Researcher: The target is an RNA-binding S4 domain-containing protein from Cyanophyceae, possibly just one domain of it, and the binder is a nanobody.

Target sequence: MTPQDNSEKILPKTVPDTSQDSSIKLDQFLKWAGAVQTGGEAKLLIQSGEVKVNGKMETRRGRKLLEGDRISVMGERFIVKLAELKSET

Starting nanobody: QVQLVESGGGLVQAGGSLRLSCAASRSDVSFDLMGWYRQAPGKQRELVADIYRDGNTNYADSVKGRFTIARDNAKNTAYLQMNSLKPEDTAVYYCNAVPAARFARSLWGQGTQVTVSS

Here is the predicted structure of the unmutated complex.
Amino acid sequence: MTPQDNSEKILPKTVPDTSQDSSIKLDQFLKWAGAVQTGGEAKLLIQSGEVKVNGKMETRRGRKLLEGDRISVMGERFIVKLAELKSET
Amino acid sequence: QVQLVESGGGLVQAGGSLRLSCAASRSDVSFDLMGWYRQAPGKQRELVADIYRDGNTNYADSVKGRFTIARDNAKNTAYLQMNSLKPEDTAVYYCNAVPAARFARSLWGQGTQVTVSS
């Protein structure tokens, strides 16, 4: 199997989150960032304690994330950039 | 490809000091967050210190008052000054940096051994 060019795969195509337009929830962020493929996968990781927000374990999938929050999951780190999420509309 | 190159590790007696450096292999890449993790044998990797581009810092409770993180944005380099070292600080120290690019995954250095003898 030939690896694909990763330029298009780093931006998941998902339904816009119009109900929470000024923030992103933790489970949606993990999908947007490509850390997981499905909401069910996100829920399992979050509720099992495998995800940290700002160095602390977070088990609430609906945790609202703030600009600059640090997300750790499965040996990877991300930083939340809300302005970039708004440009995705 | 950007690589993080760590240096400054080694063997030191308890009470001593070391200064770790982590330099990016390219000067044209910027990072919103740089930091250090450590992993002792048989333990999970743990955060030691982070520093944002604007200079805000975070420290693990176990190192507060003893370690200081700094960065030089022009050189894409982070520094960890480790004072009053204890045997329990013995670990492999890994640099981690989060690029400014959207949704970019963090990068890890290869690790540098710090050994504190009693």

With each chain numbered sequentially, not by an antibody scheme, where is the site?

Modeller: It centres on strands bearing the target's R70, E76, R77 and I79, with helical W32 and A33 and loop residues such as K81 and E88 around them. All structures and binding outcomes here are computed predictions, not assay results.

Researcher: Is D50E, in the binder's CDR2, neutral for binding?

Modeller: No, it's predicted to be detrimental. D50 forms salt bridges with the target's R70 and R77, whereas this candidate has no reliable pose. Glutamate keeps the charge but is one carbon longer, so reach probably matters. The starting design remains the parent.

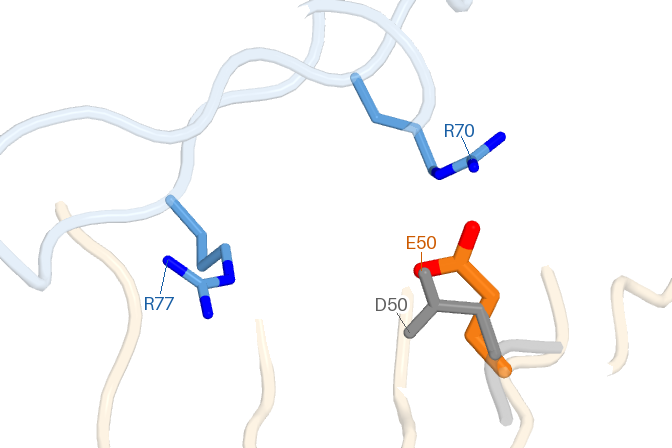
D50E beside the target's R70 and R77, with the old side chain gray, the new one orange and target residues blue. These views use one predicted model apiece and draw its polar contacts as dashes; the description keeps to bonds found in a majority of the models.

Researcher: Estimate what D50F+F103L, in CDR2 and CDR3, does to binding.

Modeller: It likely impairs it, so the parent stays. D50F removes the charge pairing with both target arginines, and F103L shrinks the ring resting against the target's W32 and A33. The candidate can't be placed with confidence, and either edit could be responsible.

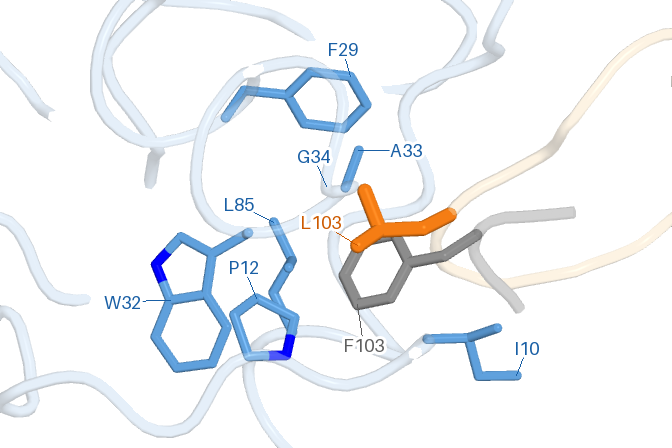
F103L near target residues including F29, W32 and A33.

Researcher: True or false: L33Q, in CDR1, would cost some binding.

Modeller: True, a loss is predicted, and the edit is dropped. L33 lies against the target's I79, R70 and R77. Q33 leaves the pose uncertain, perhaps because a polar amide suits isoleucine and the arginines' hydrocarbon stems poorly.

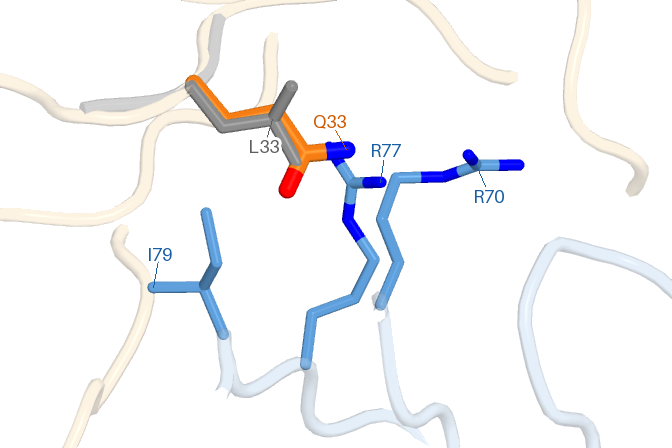
L33Q with the target's R70, R77 and I79.

Researcher: Is Y52F, in CDR2, a neutral edit?

Modeller: No, it's modelled as harmful and isn't kept. Y52 touches the target's R70 and hydrogen-bonds to the backbone of G68. Phenylalanine gives no dependable pose; possibly so bulky a ring suits this spot only with a hydroxyl to anchor it.

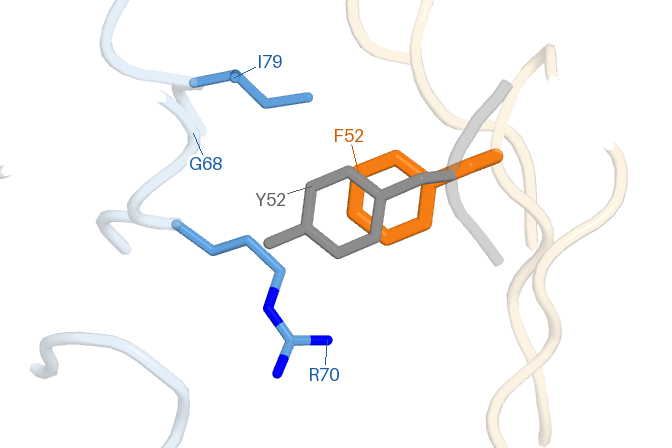
Y52F with the target's G68, R70 and I79.

Researcher: Does S106D, in CDR3, improve, impair or maintain binding?

Modeller: It likely impairs it, and we keep the parent. S106 rests against the target's R77 and hydrogen-bonds to its backbone. With aspartate, the arrangement is unresolved. It lacks serine's hydroxyl and may be repelled by the target's neighbouring E76.

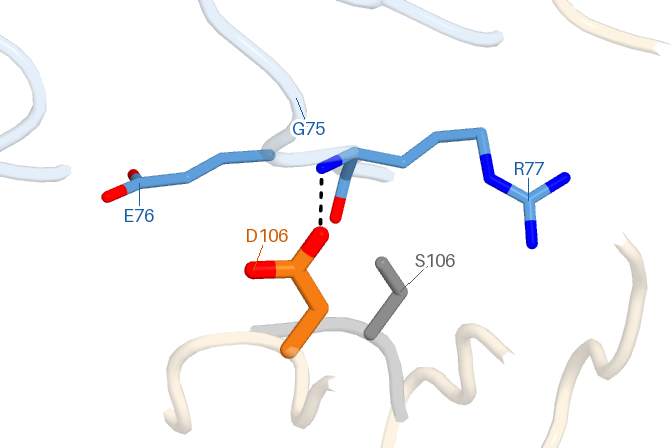
S106D with the target's G75, E76 and R77.

Researcher: True or false: R105M, also in CDR3, would weaken binding.

Modeller: True, by prediction, so it's set aside. R105 lies along the target's E76 and forms a salt bridge with it. Methionine is long but uncharged, and no convincing pose emerges, suggesting that the charge pairing matters.

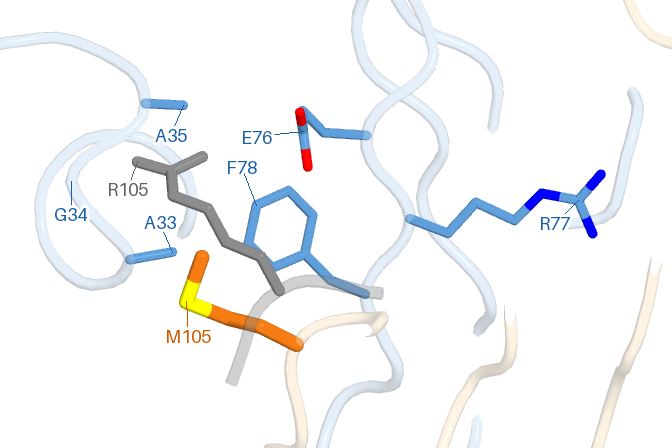
R105M near target residues including E76, R77 and F78.

Researcher: Is A101S+R102K, in CDR3, neutral?

Modeller: Yes, it's predicted to be about neutral, and the parent is unchanged. A101 only grazes the target's K81, and S101 makes no lasting contact. K102 keeps R102's salt bridge to the target's E88 while exchanging contact with E84 for W32. Either positive side chain seems to serve.

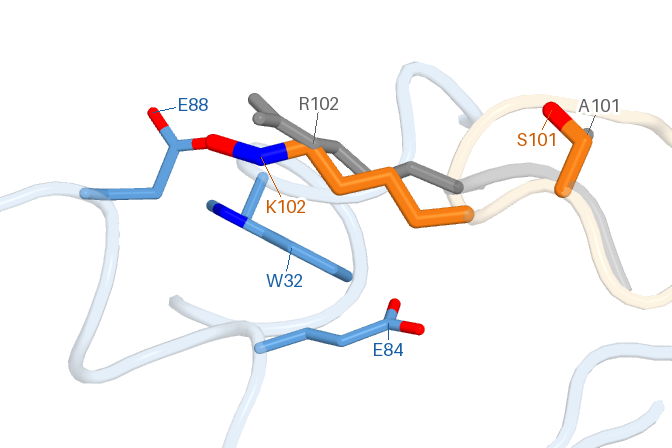
A101S+R102K with the target's W32, E84 and E88.

Researcher: What's your estimate for D32S+L33A, in CDR1?

Modeller: It likely impairs binding and isn't adopted. The binder's D32 pairs with the target's K81, which serine can't do by charge, and alanine offers less than L33 to the target's R70, R77 and I79. The pose is unreliable, and the two effects can't be separated.

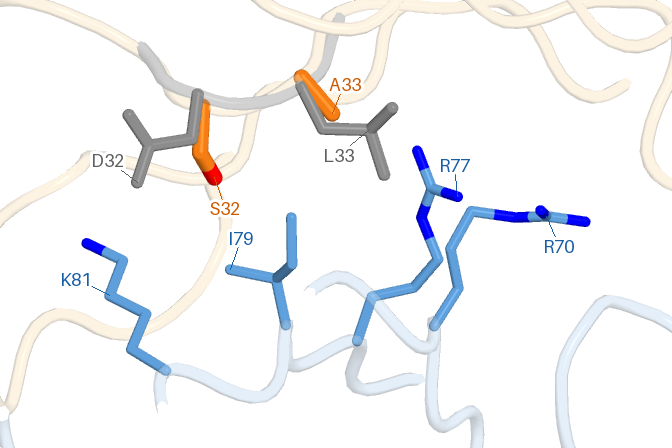
D32S+L33A with the target's R70, R77, I79 and K81.

Researcher: True or false: S106T would cost some binding.

Modeller: False; it's predicted to gain binding and becomes the parent. Like serine, T106 touches the target's R77 and bonds to its backbone. The backbone-to-backbone bond with R77 goes, but T106 now nestles against E76 and hydrogen-bonds to it through both backbone and side chain. That apparently outweighs the binder's L33 losing touch with R77, and V98 with I79.

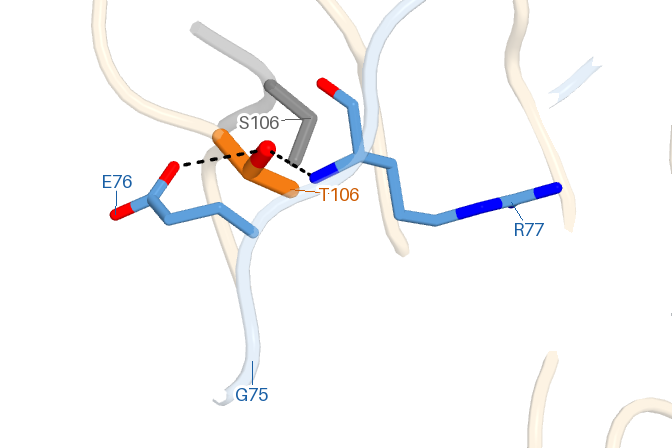
S106T with the target's G75, E76 and R77.

Researcher: Is R105Y neutral on this parent?

Modeller: No, it's predicted to be strongly detrimental, so R105 stays. No trustworthy pose results. Like methionine, tyrosine can't form arginine's salt bridge to the target's E76, and its ring and hydroxyl seem no substitute.

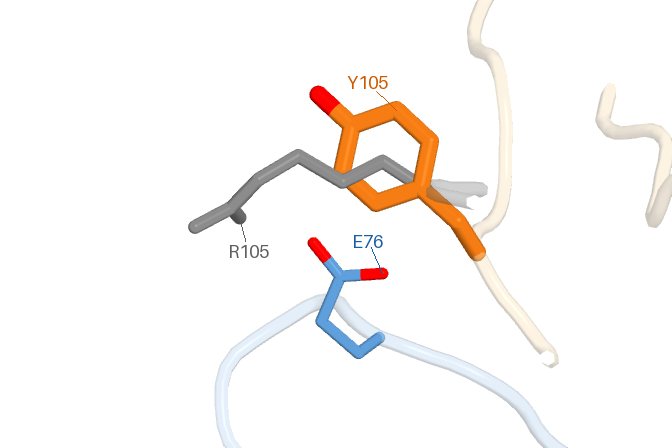
R105Y with the target's E76.

Researcher: Estimate the effect of N58R+R105G, in CDR2 and CDR3.

Modeller: It likely impairs binding severely and is discarded. N58 touches the target's R70, so arginine there could bring like charges together, while glycine at 105 removes the bridge to E76. With two edits and no settled pose, neither can be singled out.

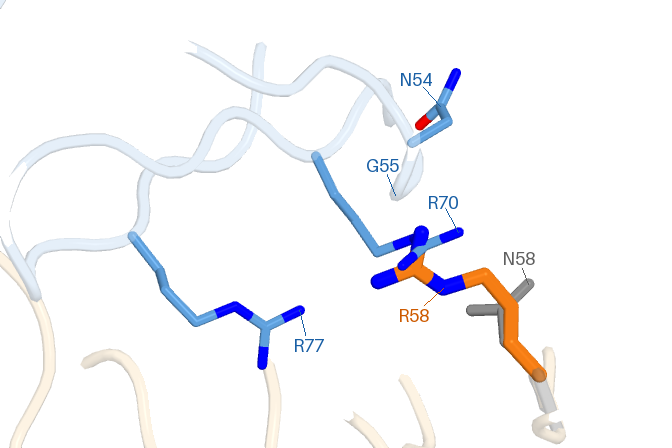
N58R with the target's N54, G55, R70 and R77.

Researcher: True or false: V98W, in CDR3, would lose some binding.

Modeller: True, and the predicted loss is large, so the parent stands. V98 sits against the target's R77, which the binder's Y37, D50 and N96 also engage. W98 leaves the docking in doubt, plausibly because tryptophan overfills that crowded spot.

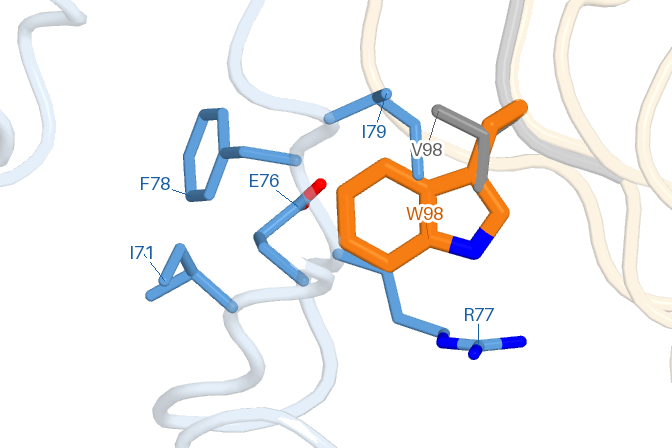
V98W near target residues including E76, R77 and I79.

Researcher: Is S30R+N58V, in CDR1 and CDR2, neutral?

Modeller: No, it's predicted to be beneficial, and both edits enter the parent. Binder position 30 has no stable target contact before or after, and V58 touches the target's R70 as N58 does. Valine may suit the arginine's stem better, but the contacts don't explain the gain or assign it to either edit.

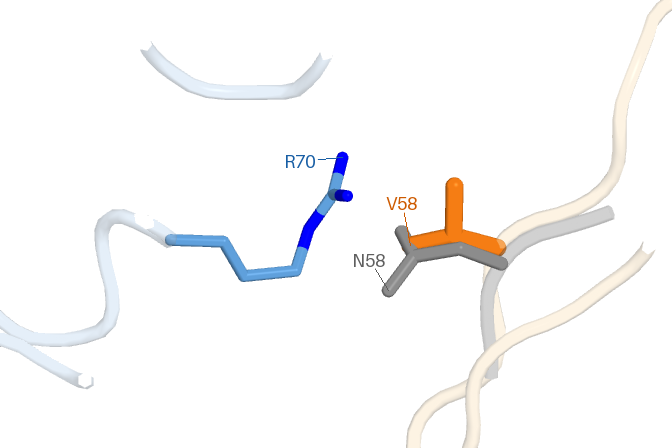
N58V with the target's R70.

Researcher: Would L33F improve, impair or maintain binding?

Modeller: It likely impairs it greatly, so we keep leucine, which in this parent touches the target's R70 and I79. F33 can't be positioned reliably. Taken with L33Q, this suggests the spot needs both a nonpolar side chain and leucine's size and shape.

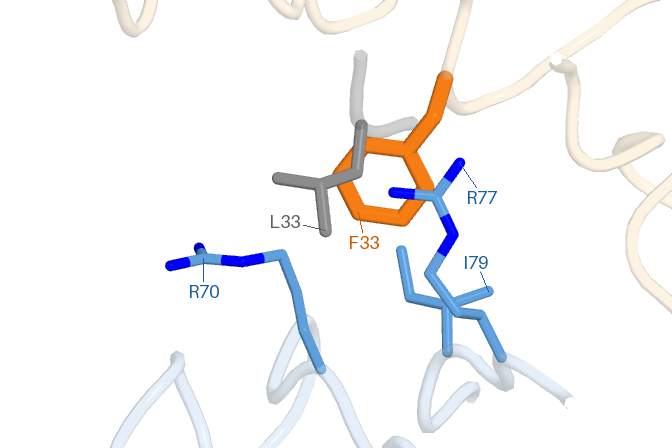
L33F with the target's R70, R77 and I79.

Researcher: True or false: T106I would sacrifice some binding.

Modeller: True; a large loss is expected, and threonine stays. Isoleucine is similarly branched but larger, and lacks the hydroxyl T106 can offer to the target's E76 and R77's backbone. Its pose is undetermined. Alongside the serine and aspartate results, that points to a small hydroxyl-bearing side chain here.

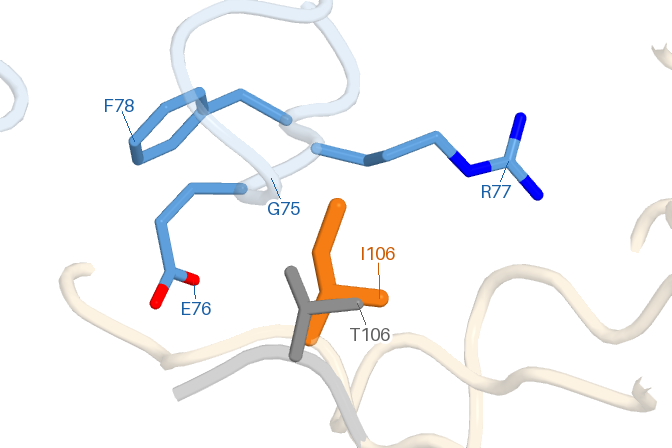
T106I with the target's G75, E76, R77 and F78.

Researcher: Is Y52L neutral for binding?

Modeller: No, it's modelled as beneficial and is carried forward. L52 keeps this parent's contacts with the target's R70 and I79 but gives up G68, and the pose shifts. The binder's Y37 gains a hydrogen bond to the target's S72, L47 meets G55, and N56's backbone bonds to R70. Meanwhile the binder's A100 loses its bond to K81, and T106 its packing against R77. Leucine may permit a reseating that phenylalanine's rigid ring doesn't, though those candidates have different parents.

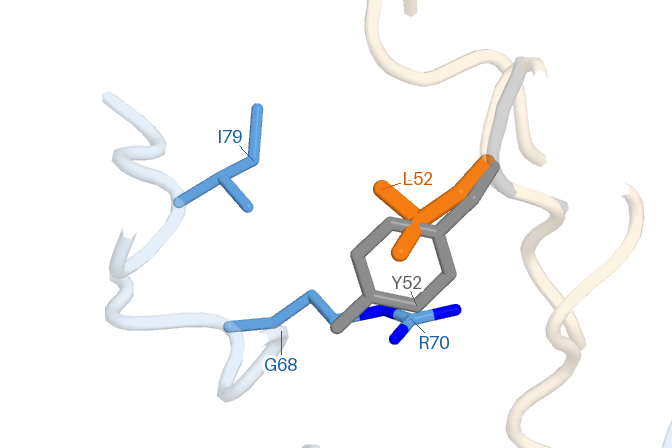
Y52L with the target's G68, R70 and I79.

Researcher: Estimate how R53Q, in CDR2, affects binding.

Modeller: It likely maintains it, and the parent is retained. The pose moves, but neither arginine nor glutamine holds a consistent target contact, so this charge seems dispensable.

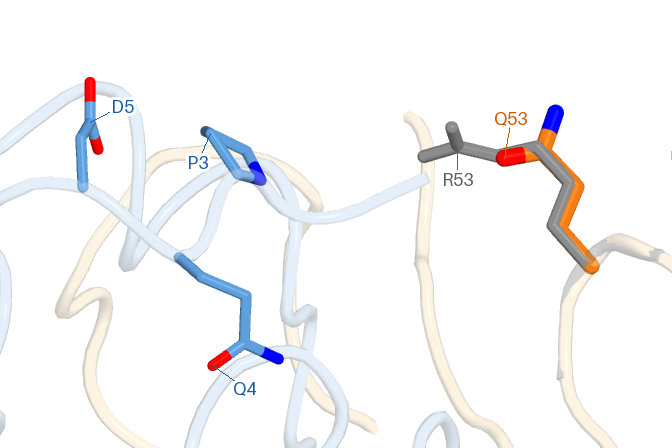
R53Q with the target's P3, Q4 and D5.

Researcher: True or false: R30H, in CDR1, would cost some binding.

Modeller: False; binding is predicted to stay about the same, so the parent keeps R30. The pose shifts, yet neither side chain engages the target steadily. Arginine specifically doesn't appear necessary here.

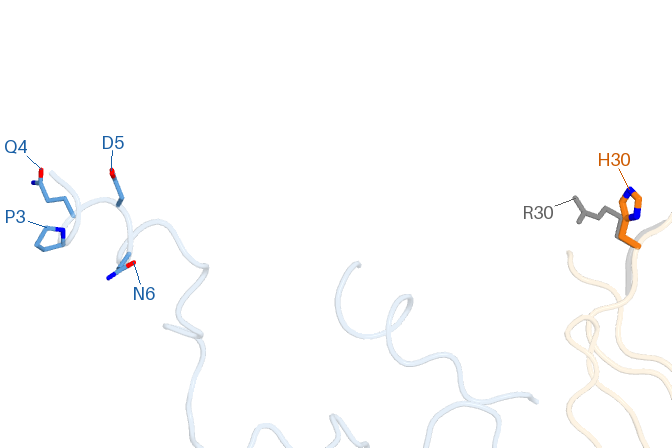
R30H with the target's P3, Q4, D5 and N6.

Researcher: Which design is best overall?

Modeller: The one carrying S30R+Y52L+N58V+S106T. It is predicted to bind far better than the start, with moderate confidence in its interface.

Final nanobody: QVQLVESGGGLVQAGGSLRLSCAASRSDVRFDLMGWYRQAPGKQRELVADILRDGNTVYADSVKGRFTIARDNAKNTAYLQMNSLKPEDTAVYYCNAVPAARFARTLWGQGTQVTVSS

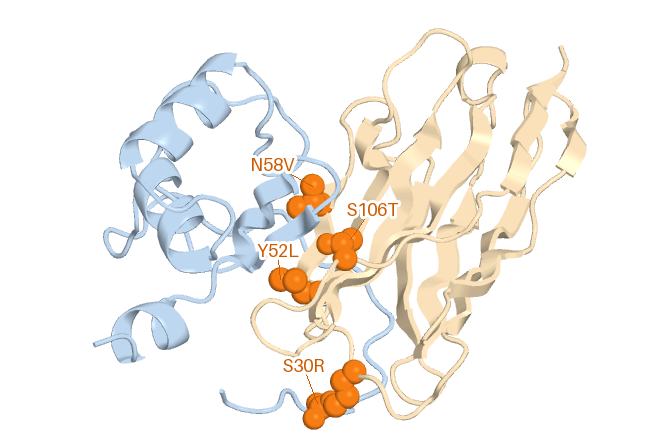
The whole final complex, with the target pale blue, the binder pale orange and side chains differing from the start as orange spheres.

Researcher: What does this target want from a binder?

Modeller: The predictions favor close-fitting partners for its R70 and R77. On the binder, that means a short acid at 50 bridging both, with Y37 and N96 hydrogen-bonding to R77. Around them, modest aliphatic side chains, L33, L52 and V98, cover those arginines and the target's I79. V58 also meets R70, though its own contribution isn't isolated.

For the target's E76, they favor arginine at binder position 105 and a small hydroxyl-bearing residue at 106, threonine over serine. Further out, the binder's D32 and D61 pair with the target's K81 and K56, and arginine or lysine at 102 pairs with E88. Positions 30 and 53 appear tolerant.

They disfavor lengthening the acid at 50, removing the charge at 105, placing aspartate or isoleucine at 106, putting glutamine or phenylalanine at 33, and using phenylalanine at 52 or tryptophan at 98.